User: Which surface of this Streptomyces tetratricopeptide repeat protein does the nanobody cover?

Target: MQASPPARRGLAVGALTARAHGVRRADRVLGADHPDTLDSCNNLAVAYKSAGDLVRAVPLYERTLEDCERVLSPGHPATALVRVNLEQARSTQCFGVYWPSARG

Starting nanobody: EVQLLESGGGLVQPGGSLRLSCAASGRTSSIKLMGWFRQAPGKGREFVATIADVGDITYYGDSVKGRFTISRDNSKNTAYLQMNSLRAEDTAVYYCAAPSDYGIRLDRESYYDYWGQGTQVTVSS

The two are predicted to dock like this:
């Protein structure tokens, strides 16, 4: 429990803010289905995952994966990378749920 | 921080082969992707290939598909670019690159944050 990374990383918060702005800007300028918008969404999900915020990361990966499969195809290397990220986030989320609820 | 060091460049005849290496050092456990770009004289950097640390996930630029093969040895934190059937237009400085995150636009120069100093490949008839 000691050395929980999120409480010590002000940079992770700044990176989340910058990436959230990037997603909104790309969506507004390029549209929701533009590959650069999808890239921004993936990068935001990566940032949430790195900060330990799996509650936000997993749904964003799910939406991003669905969009990538449609826009880039299921076999595209970028789509495969999003799928790996989602699987990793889901695995961590299940473990984390057991841990916190045991104390509560 | 990540440091990338290319090697294996040189002079080769058309139709020949070369193998480039890119060794990573520093915070290497965070390197999810390693890729190659090239820059011919007077031109911008062109995407060549990239490889992920998992799943045999590779992506190639159209101009090199079928001729170049990227591979990776995770135990050595090293990526390799096997270049076959070389042509004069392959002459360039080849740069190894790595991003700080996964991304979708694997072929964009701006996605990659860490860069090597480059190794010269010259294909001369």
């Amino acid at each position: 429990m000691q050395a929980s990374p999120p409480a010590r990383r002000g940079l992770a918060v700044g990176a989340l803010t910058a990436r959230a702005h990037g997603v909104r800007r790309a969506d507004r300028v390029l549209g929701a289905d533009h590959p650069d918008t999808l890239d921004s969404c993936n990068n935001l999900a990566v940032a949430y995952k790195s900060a330990g915020d799996l509650v936000r990361a997993v749904p964003l990966y799910e939406r991003t994966l669905e969009d990538c499969e449609r826009v880039l195809s299921p076999g595209h290397p970028a789509t495969a990378l999003v799928r790996v990220n989602l699987e990793q986030a889901r695995s961590t989320q299940c473990f984390g749920v057991y841990w916190p609820s045991a104390r509560g | 921080e990540v440091q990338l060091l290319e090697s294996g460049g040189g002079l080769v005849q058309p139709g020949g082969s070369l193998r480039l290496s890119c060794a990573a050092s520093g915070r290497t456990s965070s390197i999810k992707l390693m890729g190659w770009f090239r820059q011919a004289p007077g031109k911008g950097r062109e995407f060549v290939a990239t490889i992920a640390d998992v799943g045999d996930i590779t992506y190639y630029g159209d101009s090199v598909k079928g001729r170049f093969t990227i591979s990776r040895d995770n135990s050595k934190n090293t990526a390799y670019l096997q270049m076959n059937s070389l042509r004069a237009e392959d002459t360039a400085v080849y740069y190894c690159a790595a991003p700080s995150d996964y991304g979708i636009r694997l072929d964009r120069e701006s996605y990659y944050d860490y860069w090597g100093q480059g190794t010269q490949v010259t294909v001369s008839s």

Reply: It covers a mostly helical surface with a polar side, around target D36, D39 and N42, and a more hydrophobic side, around P77, A78, A80, L81 and V84. The binder's CDR3 spans both, while CDR1 and CDR2 meet the hydrophobic side. Numbering is sequential along each chain and follows no antibody scheme. All structures and effects here are computed, and none is confirmed by experiment.

User: What does D101N do in the binder's CDR3?

Reply: It is predicted to leave binding about the same. D101 forms a salt bridge with target R19, whereas the neutral asparagine finds no lasting partner, so that bridge seems to add little. The starting design remains the parent, the design each new variant is built on and compared with.

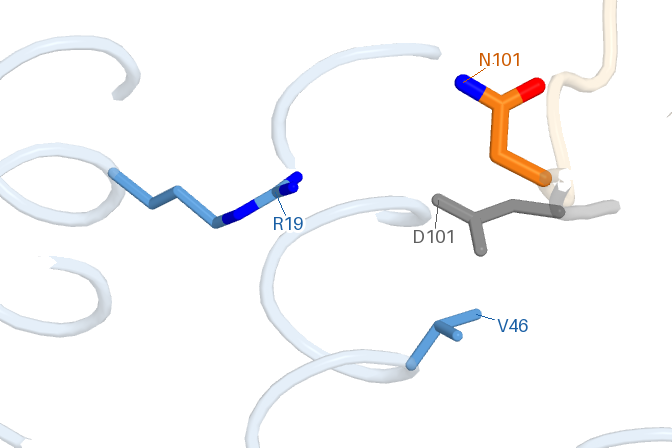
D101N near target R19 and V46, with the old side chain gray, the new one orange and target residues blue. These views use one predicted model apiece and draw its polar contacts as dashes; some don't hold up in repeat predictions, and the text doesn't count them.

User: What about V54L+T58K+G103A?

Reply: The calculation disfavors it. In the parent, CDR2's V54 rests against target V84 and T58 grazes P77, while CDR3's G103 lies beside D39, N42, N43 and L81. The variant cannot be placed reliably. Added bulk may crowd the interface, but no single mutation can be blamed.

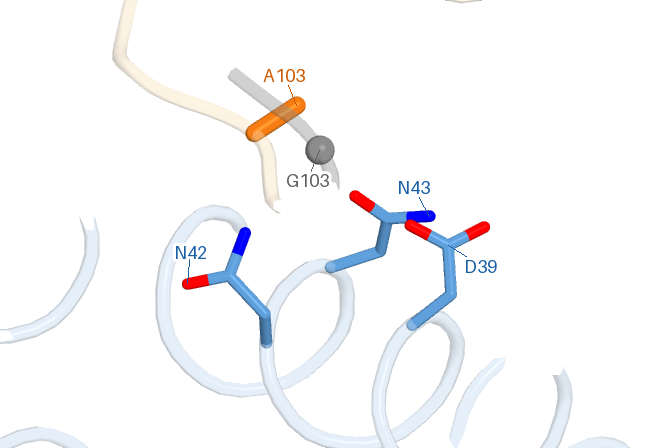
G103A beside target D39, N42 and N43.

User: And A52S+Y59A+Y102W+I104Y?

Reply: This variant is predicted to bind more weakly, and its position is uncertain. In the parent, A52 skims target L81, Y59 meets P77, Y102 covers L81 and N85, and I104 sits among L38, D39, N42 and A78. Removing one ring while enlarging two CDR3 side chains plausibly spoils the fit.

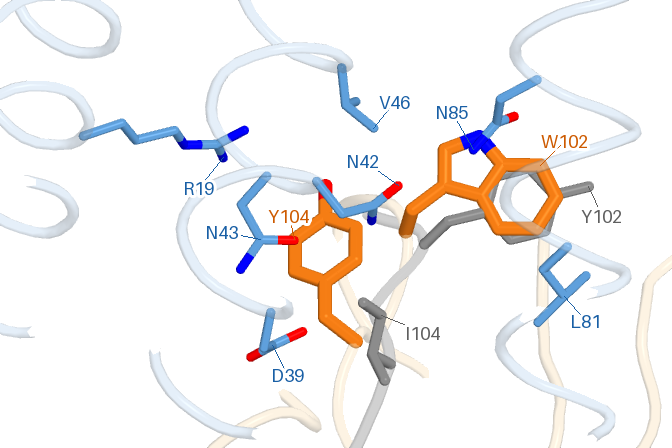
I104Y and Y102W, laid onto the parent's pose, near target D39, N42, L81 and N85.

User: How does L33Q+I57V+Y102H+I104L fare?

Reply: It is predicted to impair binding. The parent's L33, in CDR1, joins I57 and Y102 around target L81. Making these smaller or more polar could erode that hydrophobic cover, and leucine changes the branching at 104. With no dependable structure, these remain guesses.

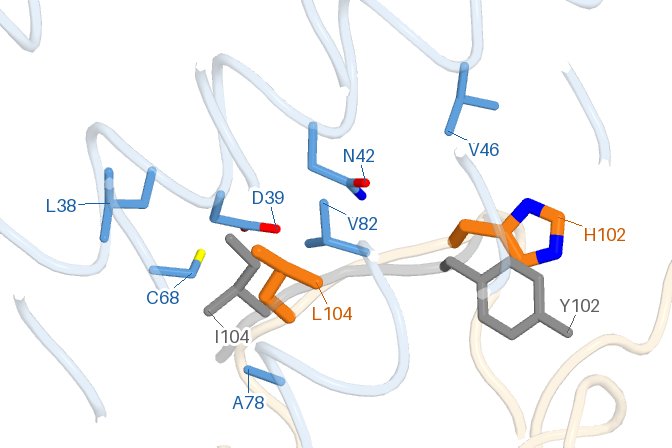
I104L and Y102H near target L38, D39, N42 and A78.

User: What happens with I57W alone?

Reply: Weaker binding is predicted. The binder's I57 nestles against target P77, A80 and L81, and with tryptophan no clear binding mode emerges. The indole is probably too large for that spot.

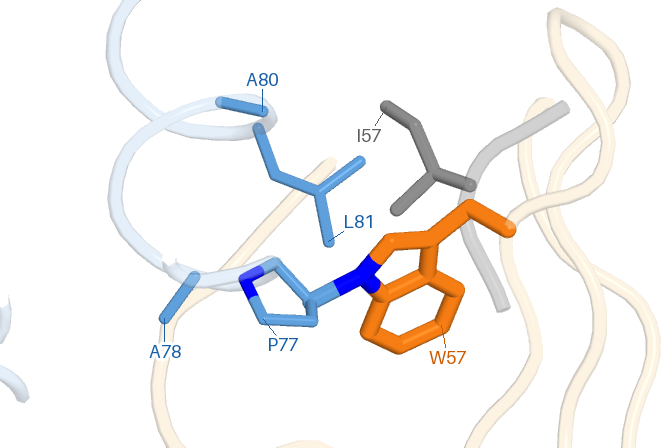
I57W beside target P77, A78, A80 and L81.

User: And Y59L+D101N+R108Y?

Reply: The calculation shows little change, and the parent stays. Leucine keeps the contact with target P77, but the salt bridges to R19 and D36 both vanish. Binder L106 gains A78, while it and I57 lose L81. Neither bridge looks essential here.

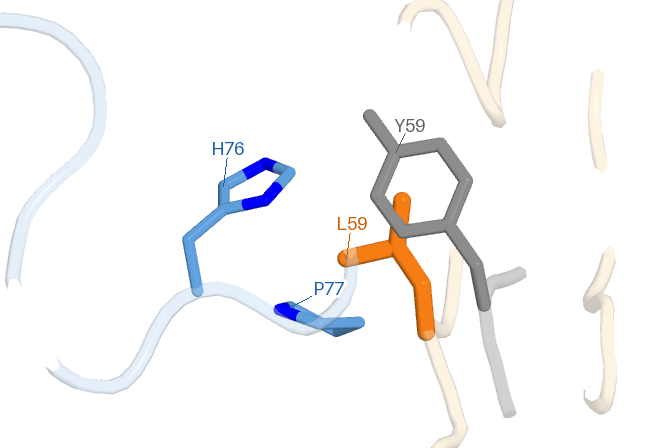
Y59L beside target H76 and P77.

User: What does R108D do by itself?

Reply: Predicted binding is essentially unchanged, so it is not kept. The salt bridge to target D36 goes, as do Y102's backbone hydrogen bond to N42 and R105's contact with P35. Tolerance of a charge reversal suggests that 108 is peripheral.

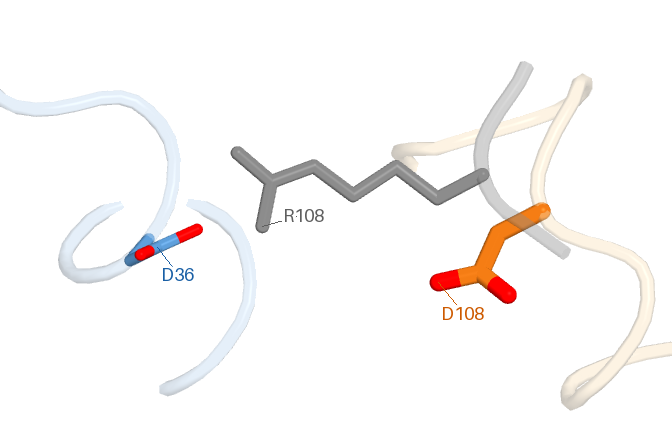
R108D near target D36.

User: What about L106W?

Reply: It is disfavored by the calculation. The binder's L106 leans on target L81, whereas the tryptophan variant has no convincing placement. Its double ring may exceed the available room.

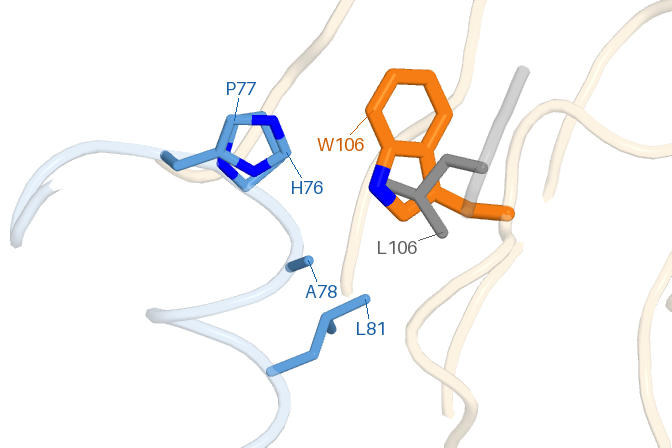
L106W near target H76, P77, A78 and L81.

User: And I104P?

Reply: It makes no appreciable predicted difference, and the parent stands. Proline keeps target L38, D39 and N42 and trades A78 for V82, but with no amide hydrogen it gives up the backbone bond to D39. The D101 bridge also goes. New contacts from Y59 to H76 and from L106 to A78 may compensate.

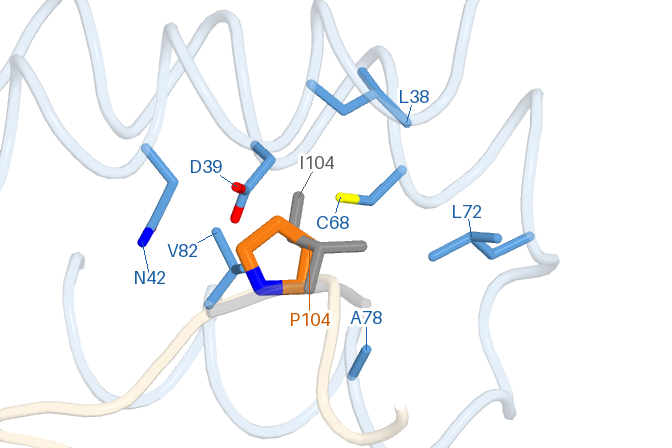
I104P among target L38, D39, N42, A78 and V82.

User: How does S100T+Y102R+I104V+L106F fare?

Reply: It is predicted to improve binding and becomes the parent. R102 keeps the backbone bond to target N42, lays its aliphatic stretch along L81 and V84, and adds hydrogen bonds to N85 and Q88. F106 spreads over P77, A78 and L81, where leucine meets only L81. The smaller V104 retains A78 and the backbone bond to D39. Position 100 stays off the target, and the D101 bridge is lost. R102 and F106 are plausible contributors, though neither is isolated.

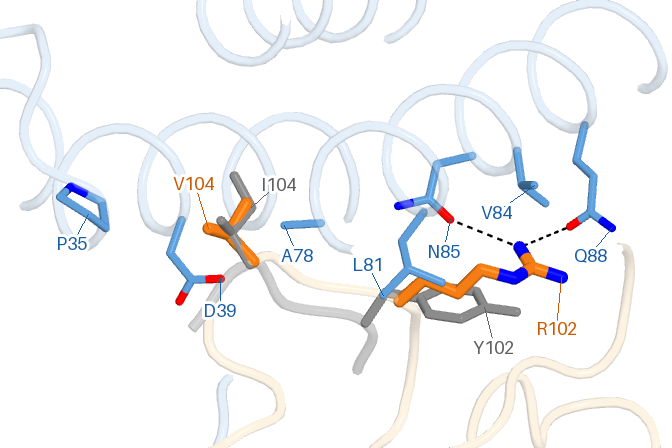
I104V and Y102R with target D39, A78, L81, V84, N85 and Q88.

User: What about T100Y+G103F+Y112T?

Reply: It is predicted to impair binding severely, and no trustworthy complex results. The parent's T100 and Y112 have no regular target partner, while G103 lies close to D39, N42 and L81. A ring there could clash, although the other mutations could also distort CDR3.

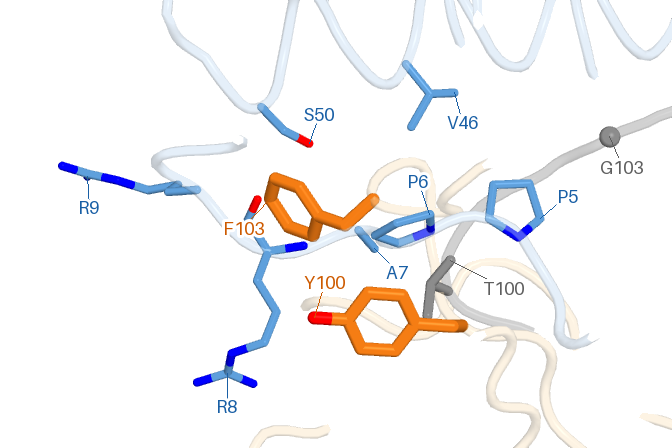
G103F and T100Y, laid onto the parent's pose, with target R8, R9, V46 and S50.

User: And P99A+R105I+Y111F?

Reply: This variant is predicted to bind much more tightly, making it the new parent. I105 keeps the contact and backbone bond with target D39 but gives up arginine's contact with P35 and its bridge to D36. F111 brushes D39, and position 99 stays clear of the target. Binder V104 gains P35, while D101 loses contact with V46. These contacts do not explain so large a gain; a better CDR3 conformation is one possibility.

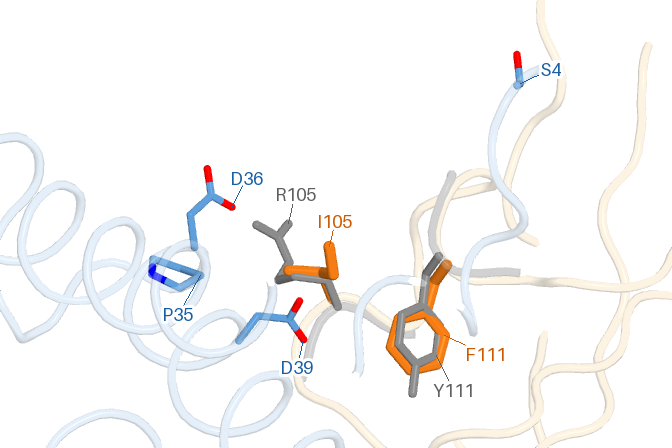
R105I and Y111F near target P35, D36 and D39.

User: What does Y59F+F106L+F111I+Y114S do?

Reply: The calculation strongly disfavors it. F59 still meets target P77, but L106 no longer reaches A78, I111 leaves D39, and 114 remains away from the target. Binder L33 also loses L81, and V104 trades P35 for N42. Thinner hydrophobic coverage may be responsible, though the mutations cannot be separated.

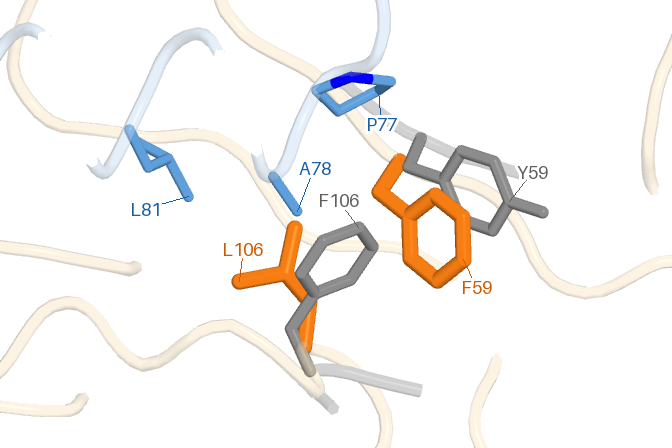
F106L and Y59F beside target P77, A78 and L81.

User: What about D101L?

Reply: Tighter binding is predicted, and the mutation is carried forward. Aspartate only grazes target V46, whereas leucine settles against it. Binder I105 gains P35, while R102 loses some contact with N85. Since asparagine makes no difference in the starting design, the benefit probably comes from adding hydrophobic surface more than from removing charge.

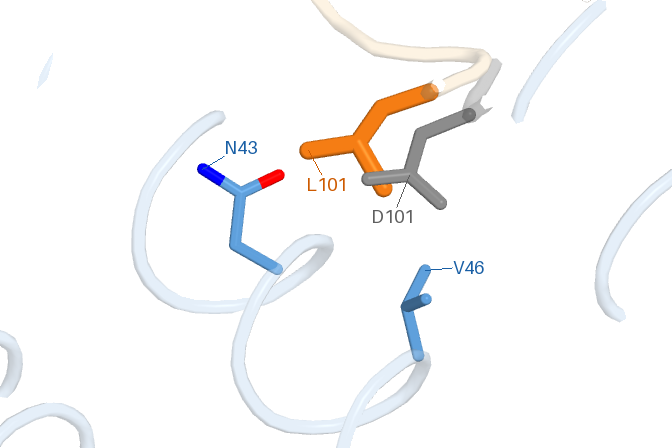
D101L beside target N43 and V46.

User: And L33W?

Reply: It is predicted to bind far more weakly. The binder's L33 touches target L81, and with tryptophan the nanobody has no well-defined position. The indole probably crowds the other side chains gathered around L81.

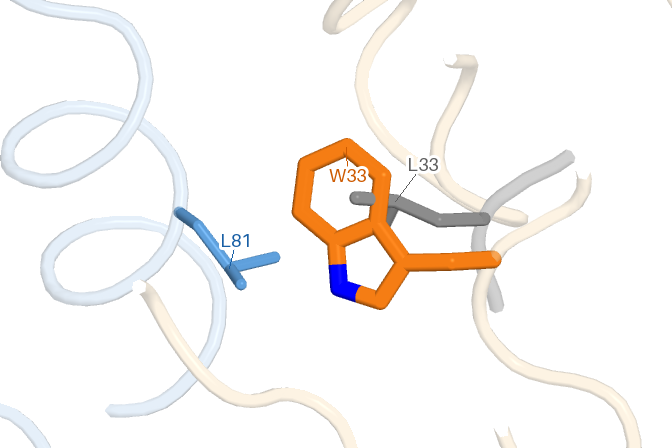
L33W beside target L81.

User: How does F106Y fare?

Reply: It is strongly disfavored by the calculation. Tyrosine keeps target P77, A78 and L81 and adds H76, while binder I105 loses P35. The contacts alone hardly explain the drop. The hydroxyl may be costly to bury without a hydrogen-bond partner, or may nudge the loop aside.

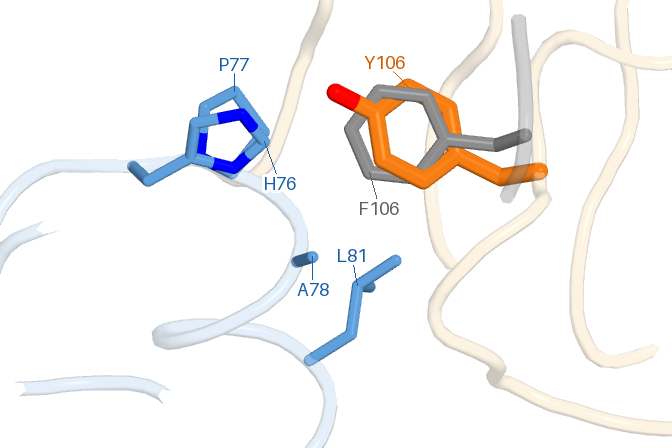
F106Y against target H76, P77, A78 and L81.

User: What about D56S+R102Y+V104I+F111E?

Reply: Much weaker binding is predicted. Restoring Y102 forfeits the hydrogen bonds to target N85 and Q88, while I104 adds contact with N42 and position 56 stays off the target. E111 pairs with target R8, as does binder D113, but it also brings negative charge near D39. The nanobody shifts, and L33 loses L81 and I105 its backbone bond to D39. The new salt bridges apparently cannot offset these changes.

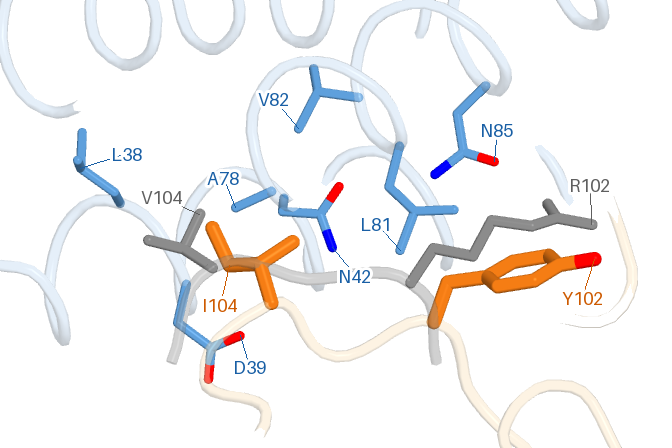
V104I and R102Y with target L38, D39, N42, L81 and N85.

User: And L33I+A52S+I57F+G103R?

Reply: The calculation disfavors it heavily and yields no reliable arrangement. All four parent residues touch or skim target L81, so changing their shape, size or polarity together may disrupt the fit around it.

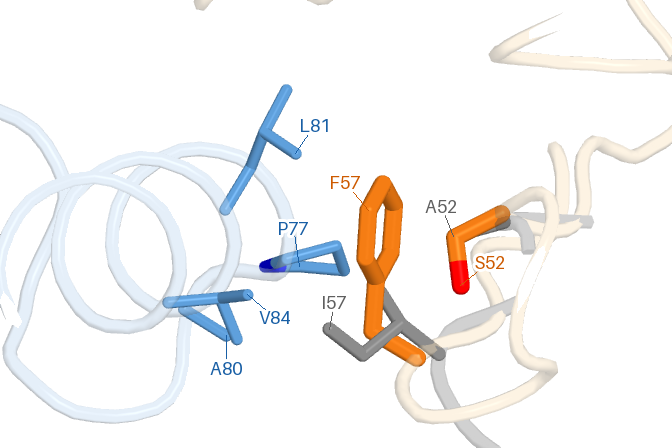
I57F and A52S near target P77, A80, L81 and V84.

User: What does G103R do alone?

Reply: It is predicted to impair binding greatly. Where glycine only skims the surface, arginine forms a salt bridge with target D39 and contacts N43. Binder V104 gains N42 and I105 gains D36, but L33 loses L81, L101 loses V46 and R102 loses V84. Accommodating the side chain seems to cost valuable hydrophobic contacts.

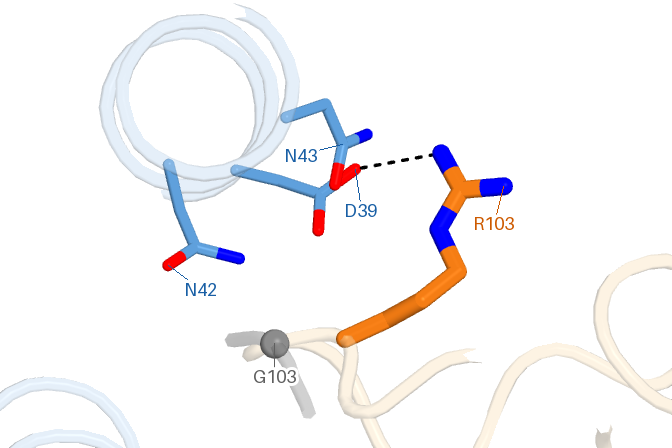
G103R beside target D39, N42 and N43.

User: Which design comes out best overall?

Reply: The one carrying P99A+S100T+D101L+Y102R+I104V+R105I+L106F+Y111F, all in CDR3. It has a confidently modelled interface and is predicted to bind much more tightly than the start.

Final nanobody: EVQLLESGGGLVQPGGSLRLSCAASGRTSSIKLMGWFRQAPGKGREFVATIADVGDITYYGDSVKGRFTISRDNSKNTAYLQMNSLRAEDTAVYYCAAATLRGVIFDRESFYDYWGQGTQVTVSS

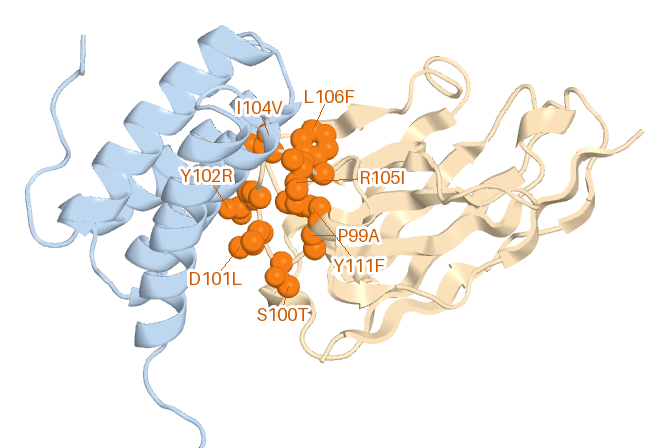
The final complex, with the target pale blue, the binder pale orange and side chains that differ from the start as orange spheres.

User: So what does this target want from a binder?

Reply: The predictions favor closely fitted hydrophobic cover around target L81 and its neighbors P77, A78, A80 and V84, supplied by binder L33, V54, I57, Y59 and F106. They also favor leucine at 101 against target V46. On the polar side, the preferred design holds target D39 through backbone bonds from the aliphatic V104 and I105, while the long R102 reaches N42, N85 and Q88. The residues at 102, 104, 105 and 106 enter in groups, so their individual shares are uncertain.

The calculation disfavors tryptophan at 33, 57 or 106, tyrosine at 106, and every variant that replaces G103. Salt bridges appear to count for little: those to target R19 and D36 can be lost, and new ones to R8 or D39 do not rescue variants that disturb the hydrophobic fit.